Engineer: The target is an HNH endonuclease, possibly one domain of it: MTFEQSFKKAFKDTRKTGVTAKMQVWECCRGCINKEKLGMNSDSDPYVYTYAGQGSRLRFDGDSVVYADGRSPVPHIYVYHGNGGGEKFAEVAKSLGLDVEWDGSQWSAIVVKVPNERMSNLR

The starting design is a 64-residue minibinder: GKKEKIKSLLSKNLSPSERVVFEEVFKNYTDEYDDDDPQLDVENIAEDIRKAFVHELIFRLLNQ

A model of the two together, with the target as the first chain:
Amino acid sequence: MTFEQSFKKAFKDTRKTGVTAKMQVWECCRGCINKEKLGMNSDSDPYVYTYAGQGSRLRFDGDSVVYADGRSPVPHIYVYHGNGGGEKFAEVAKSLGLDVEWDGSQWSAIVVKVPNERMSNLR
Amino acid sequence: GKKEKIKSLLSKNLSPSERVVFEEVFKNYTDEYDDDDPQLDVENIAEDIRKAFVHELIFRLLNQ
């Protein structure tokens, strides 16, 4: 599977565990994101999301990712989370072979590294 | 299905070039969902696609 397929499957599989999971949430700032925008049924539901505001919208192309609002390379993707959703996402993402960096803190975003060393290291 | 409903809501009256851009943005937002995914909320996802589509059109116009 390409990186795009694996990353998108991580979100799909995380939803199957009961976590609210939404990619590319569009608001003017992350502080404006609320339960309705994420599609949560309760404020206590576990959740994960990626943010698309302030020029951070992602454009996937197989094994590569760029920011859509400038086409600059994306070396890693931040996944925001709460209410135990981050633990589930990290477990699912690792099982799919994604390179996940996270200190386990509810206060820290999960970092998923884009695996194309030619894009991130050789330039 | 839900993906076709979203496409129908958003893709009316597009020029051929706008349709190419729309299809790329639509795919990027929807191919992570099965059509029957209960979290695929037609109105919520359509609004995000609409914003992304407008921004993509503006980007391409400014970078001609």

How does it sit?

Analyst: The structures and outcomes here are all computed, so each verdict rests on a prediction rather than an experiment. The binder's second helix and the acidic loop after it lie against the target helix bearing Lys8, Lys12 and Arg15. Binder Gln39 reaches the target backbone at Val19 and Ala21. The binder's third helix runs past target Lys22 and Trp26 to a cluster of Arg57, Arg59 and Arg71.

Engineer: With that as the current lead, what do the binder replacements E32K and E56I do together?

Analyst: Loop residue Glu32 rests against target Lys8 and Met23 and holds Arg15 through a salt bridge and a backbone hydrogen bond. Binder Glu56, in the third helix, pairs with the target's arginine cluster. The combination is predicted to be severely damaging, and no reliable pose emerges. Both replacements remove acids facing arginines, a plausible cause, though this design cannot apportion the blame.

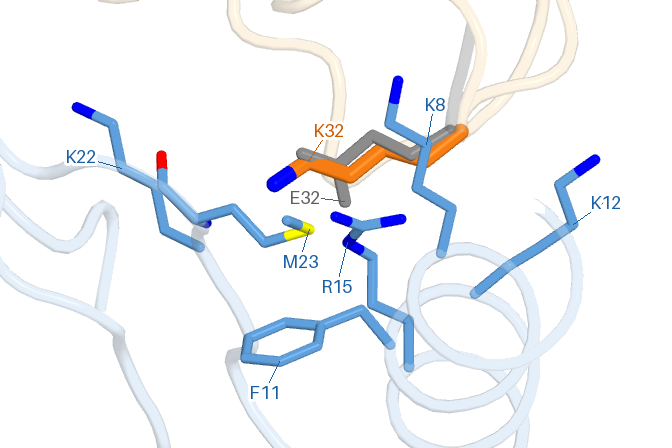
E32K is overlaid on the earlier pose, with the old side chain gray, the new one orange and target residues, including Lys8, Arg15 and Met23, blue. Throughout, dashed lines are the polar contacts of just the one model drawn; the description keeps to bonds found in a majority of the models.

Engineer: And E32K alone, giving up that glutamate's bridge to target Arg15?

Analyst: The prediction is again severely damaging, with no dependable placement. A lysine there is probably repelled by target Lys8 and Arg15.

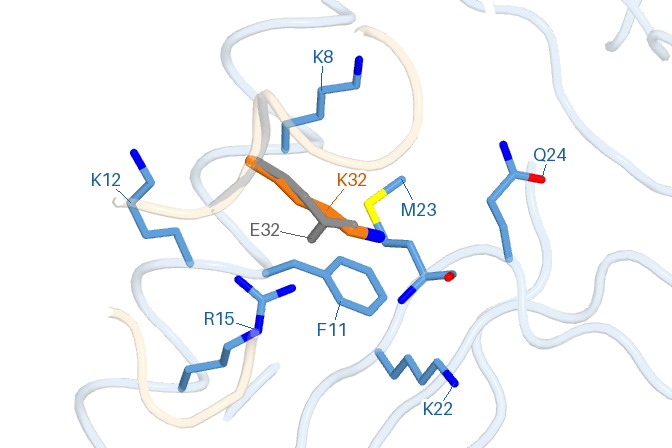
E32K is laid onto the earlier pose beside target Lys8, Arg15 and Met23.

Engineer: What about N28L with H55L?

Analyst: In the binder's second helix, Asn28 hydrogen-bonds to the backbone of target Leu58 and, through its own backbone, to target Lys8. His55, in the third helix, leans on target Trp26. This pair is predicted to be damaging. Binder Leu28 meets target Phe60, while Leu55 only grazes target Trp26 and Arg57. Either the lost hydrogen bonds or the looser packing could be responsible.

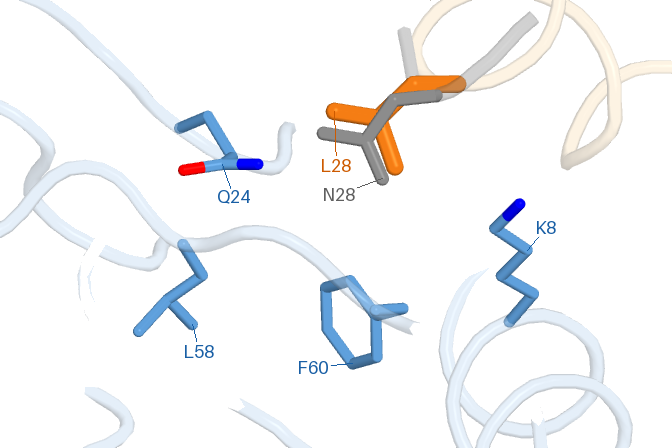
N28L is shown with target Lys8, Leu58 and Phe60.

Engineer: How does Q39Y fare?

Analyst: Gln39, in the binder's loop, lies against target Arg15 and Thr20 and hydrogen-bonds to the backbone of Val19 and Ala21. Tyrosine is predicted to be highly damaging. It keeps the packing but loses the hydrogen bonds, and binder Asp34 stops packing against target Lys12. The glutamine amide, both a donor and an acceptor, likely fits that backbone in a way tyrosine cannot.

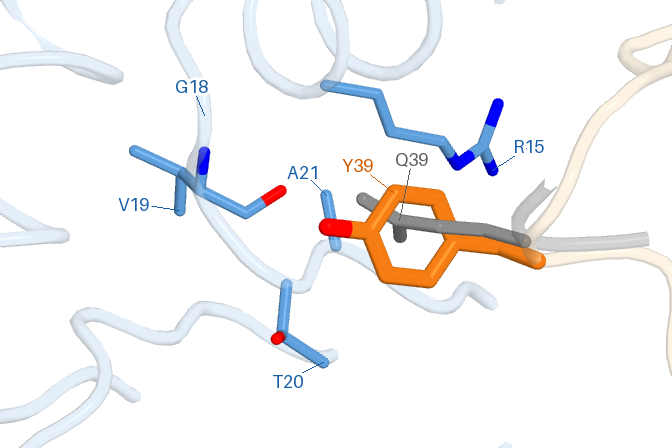
Q39Y appears beside target Arg15, Val19, Thr20 and Ala21.

Engineer: What happens with D31F?

Analyst: Binder Asp31, also in the loop, touches target Lys8 and forms a salt bridge with it, despite sitting near target Glu4. The replacement is predicted to be severely damaging, and the pose becomes uncertain. Pairing with the lysine may matter more than any repulsion from the neighbouring acid.

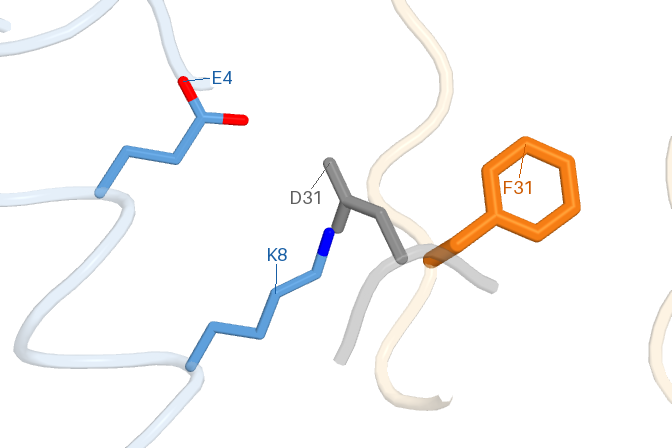
D31F is shown with target Glu4 and Lys8.

Engineer: And H55Y together with E56Q?

Analyst: Binder His55 contacts target Trp26, and Glu56 bridges to target Arg57, Arg59 and Arg71. Changing both is predicted to be damaging. Tyr55 packs and hydrogen-bonds with target Asp69, Gln56 manages only a hydrogen bond to target Arg57, and binder Phe59 loses target Gly70 and Arg71. The missing salt bridges are a plausible cause, but neither replacement is isolated.

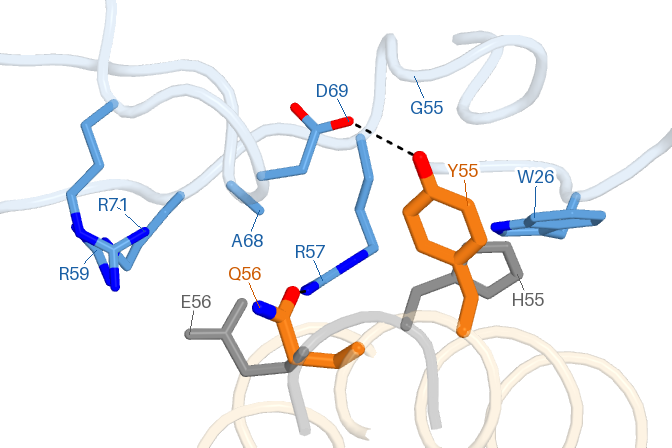
H55Y and E56Q appear among target Trp26, Arg57, Arg59, Asp69 and Arg71.

Engineer: What comes of Y33D with F59Q?

Analyst: The binder's loop residue Tyr33 lies against target Arg15 and hydrogen-bonds to it. Phe59, in its third helix, covers target Asp69, Gly70 and Arg71. This design is predicted to be severely damaging and has no trustworthy pose. Losing either ring's packing might explain it.

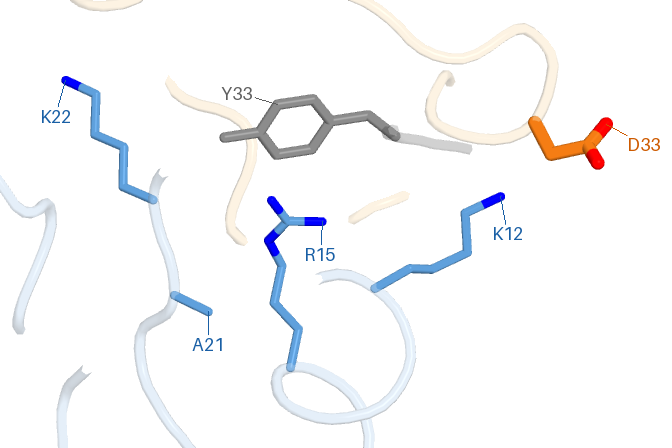
Y33D is overlaid on the earlier pose near target Lys12 and Arg15.

Engineer: What does N44E do?

Analyst: Asn44, in the binder's third helix, hydrogen-bonds to target Lys22 and the backbone of Lys37. Glutamate is predicted to be damaging. It forms a salt bridge with target Lys22, and binder Asp34 gains one with target Lys16. However, binder Asn28 loses its hydrogen bonds and Gln39 leaves target Thr20, suggesting that the new pairings cost some fit elsewhere.

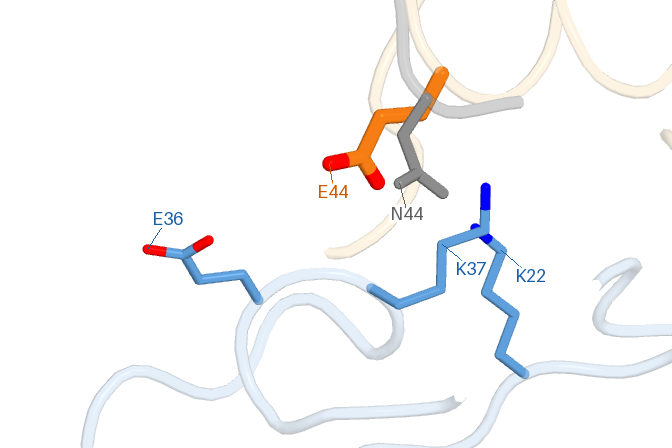
N44E is shown with target Lys22, Glu36 and Lys37.

Engineer: And F59L, at the ring covering target Asp69, Gly70 and Arg71?

Analyst: That is predicted to be damaging. Leucine touches target Ala68 and Asp69 instead. Binder Tyr29 and His55 gain hydrogen bonds, while Asn28 loses its own. The broader ring probably spans this target loop better.

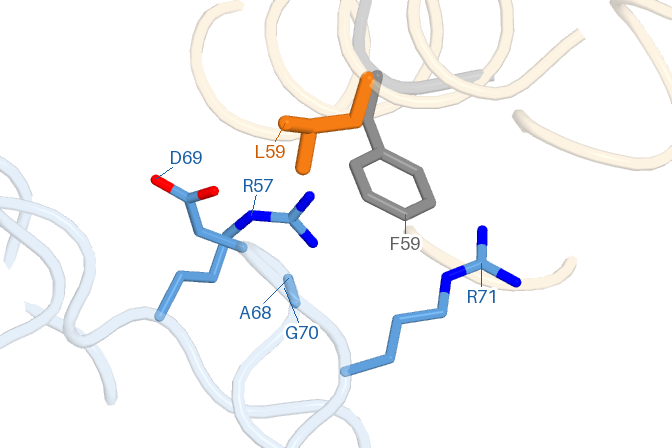
F59L appears beside target Ala68, Asp69, Gly70 and Arg71.

Engineer: What about E32S, where the glutamate touches target Lys8, Arg15 and Met23?

Analyst: Serine is predicted to be advantageous, and this design becomes the current lead. Ser32 keeps the packing against target Lys8 and the backbone hydrogen bond to Arg15, with another hydrogen bond replacing the salt bridge. Binder Asn28 loses its bond to target Lys8, and Glu56 its bridge to target Arg59. The site apparently needs no negative charge. A small polar group may fit more easily, without the repulsion a lysine brings.

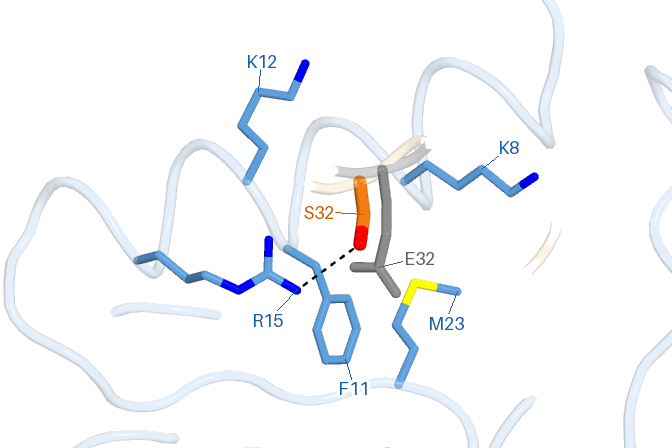
E32S is shown with target Lys8, Arg15 and Met23.

Engineer: With Ser32 carried forward, how does R60A do?

Analyst: Binder Arg60, in the third helix, sits near the like charges of target Arg59 and Arg71. Removing it is predicted to be damaging. Alanine makes no consistent target contact, though binder Glu56 gains packing against target Arg57. The contacts don't explain this result.

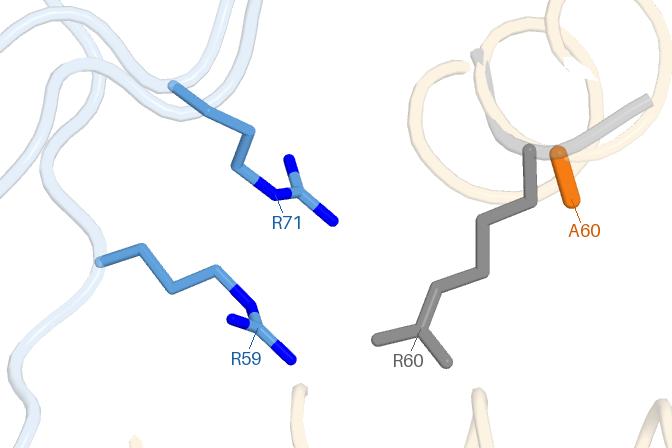
R60A appears with target Arg59 and Arg71.

Engineer: And F59L on the current lead, where the ring still covers target Asp69 through Arg71?

Analyst: Here too it is predicted to be damaging. Leucine again settles on target Ala68 and Asp69. Binder His55 gains a hydrogen bond to target Arg57, and Glu56 trades target Arg71 for Arg59. The repeat supports the idea that the ring's reach matters.

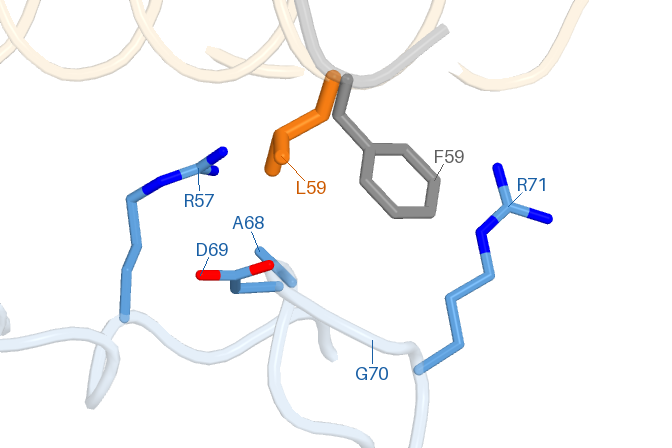
F59L is shown near target Arg57, Ala68, Asp69 and Arg71.

Engineer: What about N28R plus Y33R?

Analyst: Binder Asn28 hydrogen-bonds to the backbone of target Leu58, and Tyr33 packs and hydrogen-bonds with target Arg15. The pair is predicted to be severely damaging, leaving the binder's placement unresolved. Adding positive charge against a basic surface is a likely cause, although the separate effects are unknown.

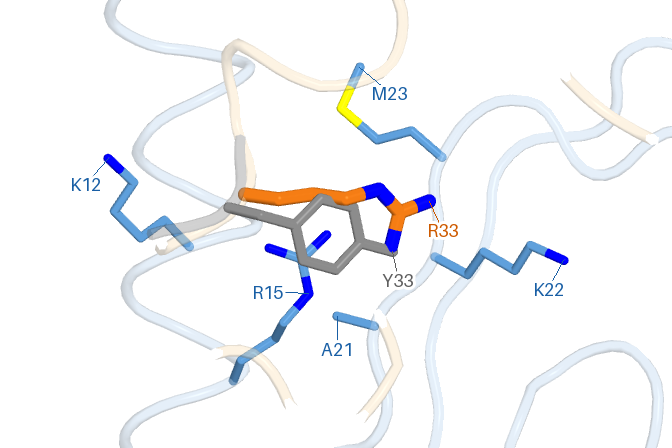
Y33R is laid onto the earlier pose beside target Lys12, Arg15 and Lys22.

Engineer: How does I45W fare?

Analyst: Ile45, in the binder's third helix, only brushes target Lys22. Tryptophan is predicted to be tolerated, with essentially no change, and is not carried forward. It packs against that lysine and new hydrogen bonds appear nearby, but binder Asp48 loses its bridge to target Lys22. Gains and losses may cancel.

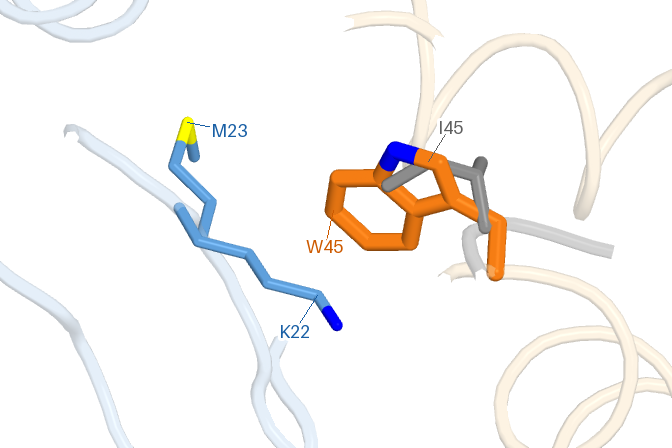
I45W appears beside target Lys22 and Met23.

Engineer: And D48Y?

Analyst: Asp48, on the same binder helix, forms salt bridges with target Lys22 and Lys37. The prediction is that tyrosine is tolerated, a neutral change that leaves the current lead in place. It rests on target Val25 and Trp26 and hydrogen-bonds to target Glu27 and the Trp26 backbone, which seems to compensate for the lost bridges.

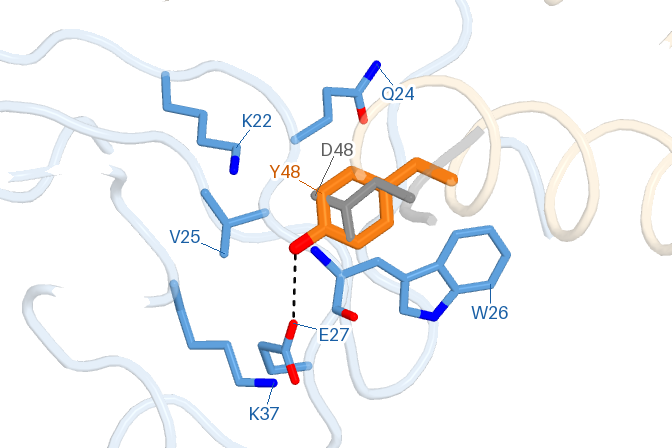
D48Y is shown among target Lys22, Val25, Trp26, Glu27 and Lys37.

Engineer: What do N28D and K51E do together?

Analyst: Binder Asn28 bonds to the backbone of target Leu58. Lys51, in the third helix, lies on target Trp26, close to the like charge of target Lys37. This design is predicted to be advantageous, and both replacements join Ser32 in the current lead. Asp28 bridges to target Lys8 and Arg59 despite nearby Glu4, while Glu51 has no lasting target contact. Binder Glu56 also regains target Arg59. Better charge matching is the likely reason, but neither replacement can take sole credit.

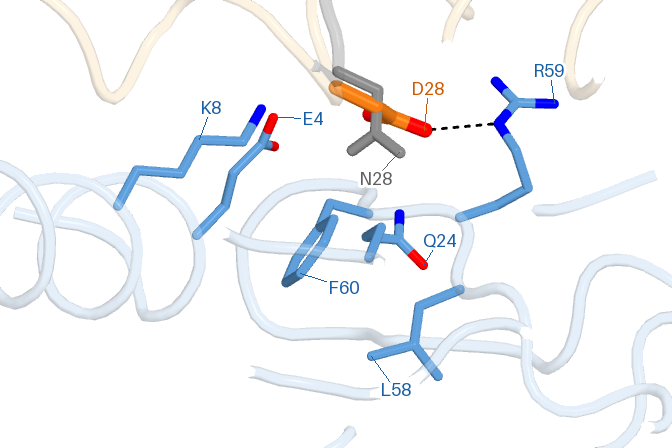
N28D appears with target Glu4, Lys8, Leu58 and Arg59.

Engineer: What about H55E, at the histidine resting on target Trp26?

Analyst: Glutamate is predicted to be advantageous, so it enters the current lead. It forms a salt bridge with target Arg57. Binder Asp37 loses its bridge to target Arg15, and Asp48 its bridge to target Lys37, but another acid at the arginine cluster apparently outweighs those losses.

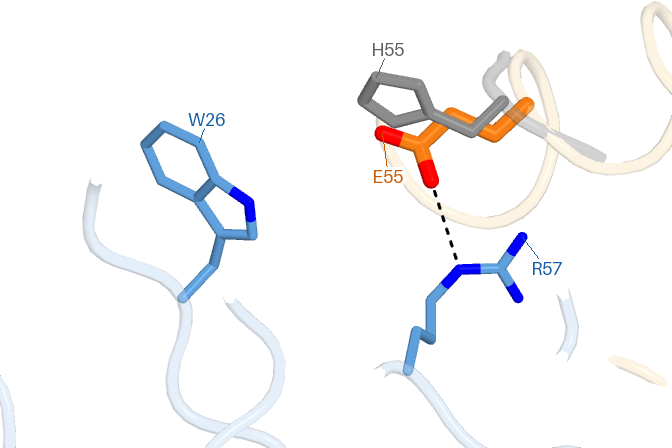
H55E is shown with target Trp26 and Arg57.

Engineer: And Y33E, where the tyrosine packs and hydrogen-bonds with target Arg15?

Analyst: That replacement is predicted to be severely damaging. Glu33 does form a salt bridge with the arginine, but the ring's packing is gone. Binder Ser32 also loses a hydrogen bond to target Arg15, and Gln39 loses contacts with target Arg15 and Val19. The ring probably helps organize this patch in a way charge alone cannot.

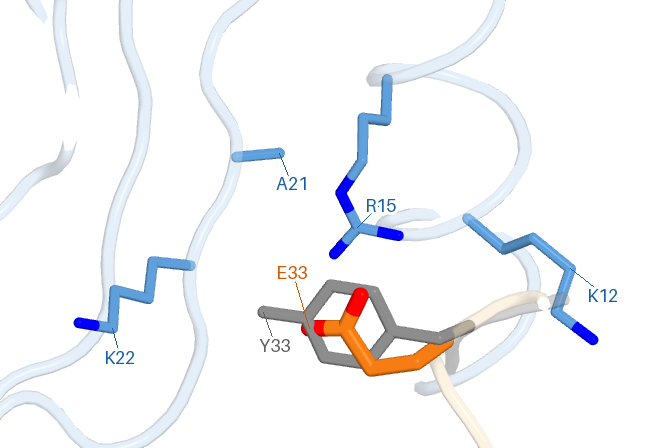
Y33E appears beside target Lys12, Arg15, Ala21 and Lys22.

Engineer: Which design is best overall?

Analyst: The one carrying N28D, E32S, K51E and H55E, which has a confidently modelled interface and is predicted to be far better than the start: GKKEKIKSLLSKNLSPSERVVFEEVFKDYTDSYDDDDPQLDVENIAEDIREAFVEELIFRLLNQ

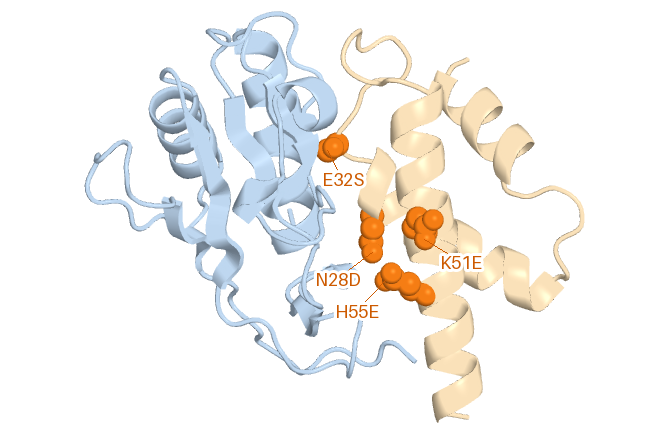
The whole final complex is shown with the target pale blue, the binder pale orange and the side chains that differ from the start as orange spheres.

Engineer: So what does this target want from a binder?

Analyst: The predictions favor well-placed acids against its basic surface. Binder Asp28 and Asp31 pair with target Lys8, and binder Glu55 and Glu56 face the cluster of target Arg57, Arg59 and Arg71. The evidence is most direct for Asp31 and Glu55, since positions 28 and 56 change only alongside others.

Around target Arg15, they favor shape and hydrogen bonding: a small polar serine at binder position 32, tyrosine at 33, and glutamine at 39 to meet the target backbone. At binder position 59, phenylalanine is preferred to leucine against target Gly70 and Arg71. Binder positions 45 and 48 accept aromatic side chains without benefit.

They disfavor lysine at binder position 32, phenylalanine at 31, and giving up the ring at 33 or the amide at 39. Making the binder more negative is not enough by itself, as N44E, Y33E and R60A are all predicted to be damaging. An added acid seems most useful where it reaches a basic partner while preserving the key packing and hydrogen bonds.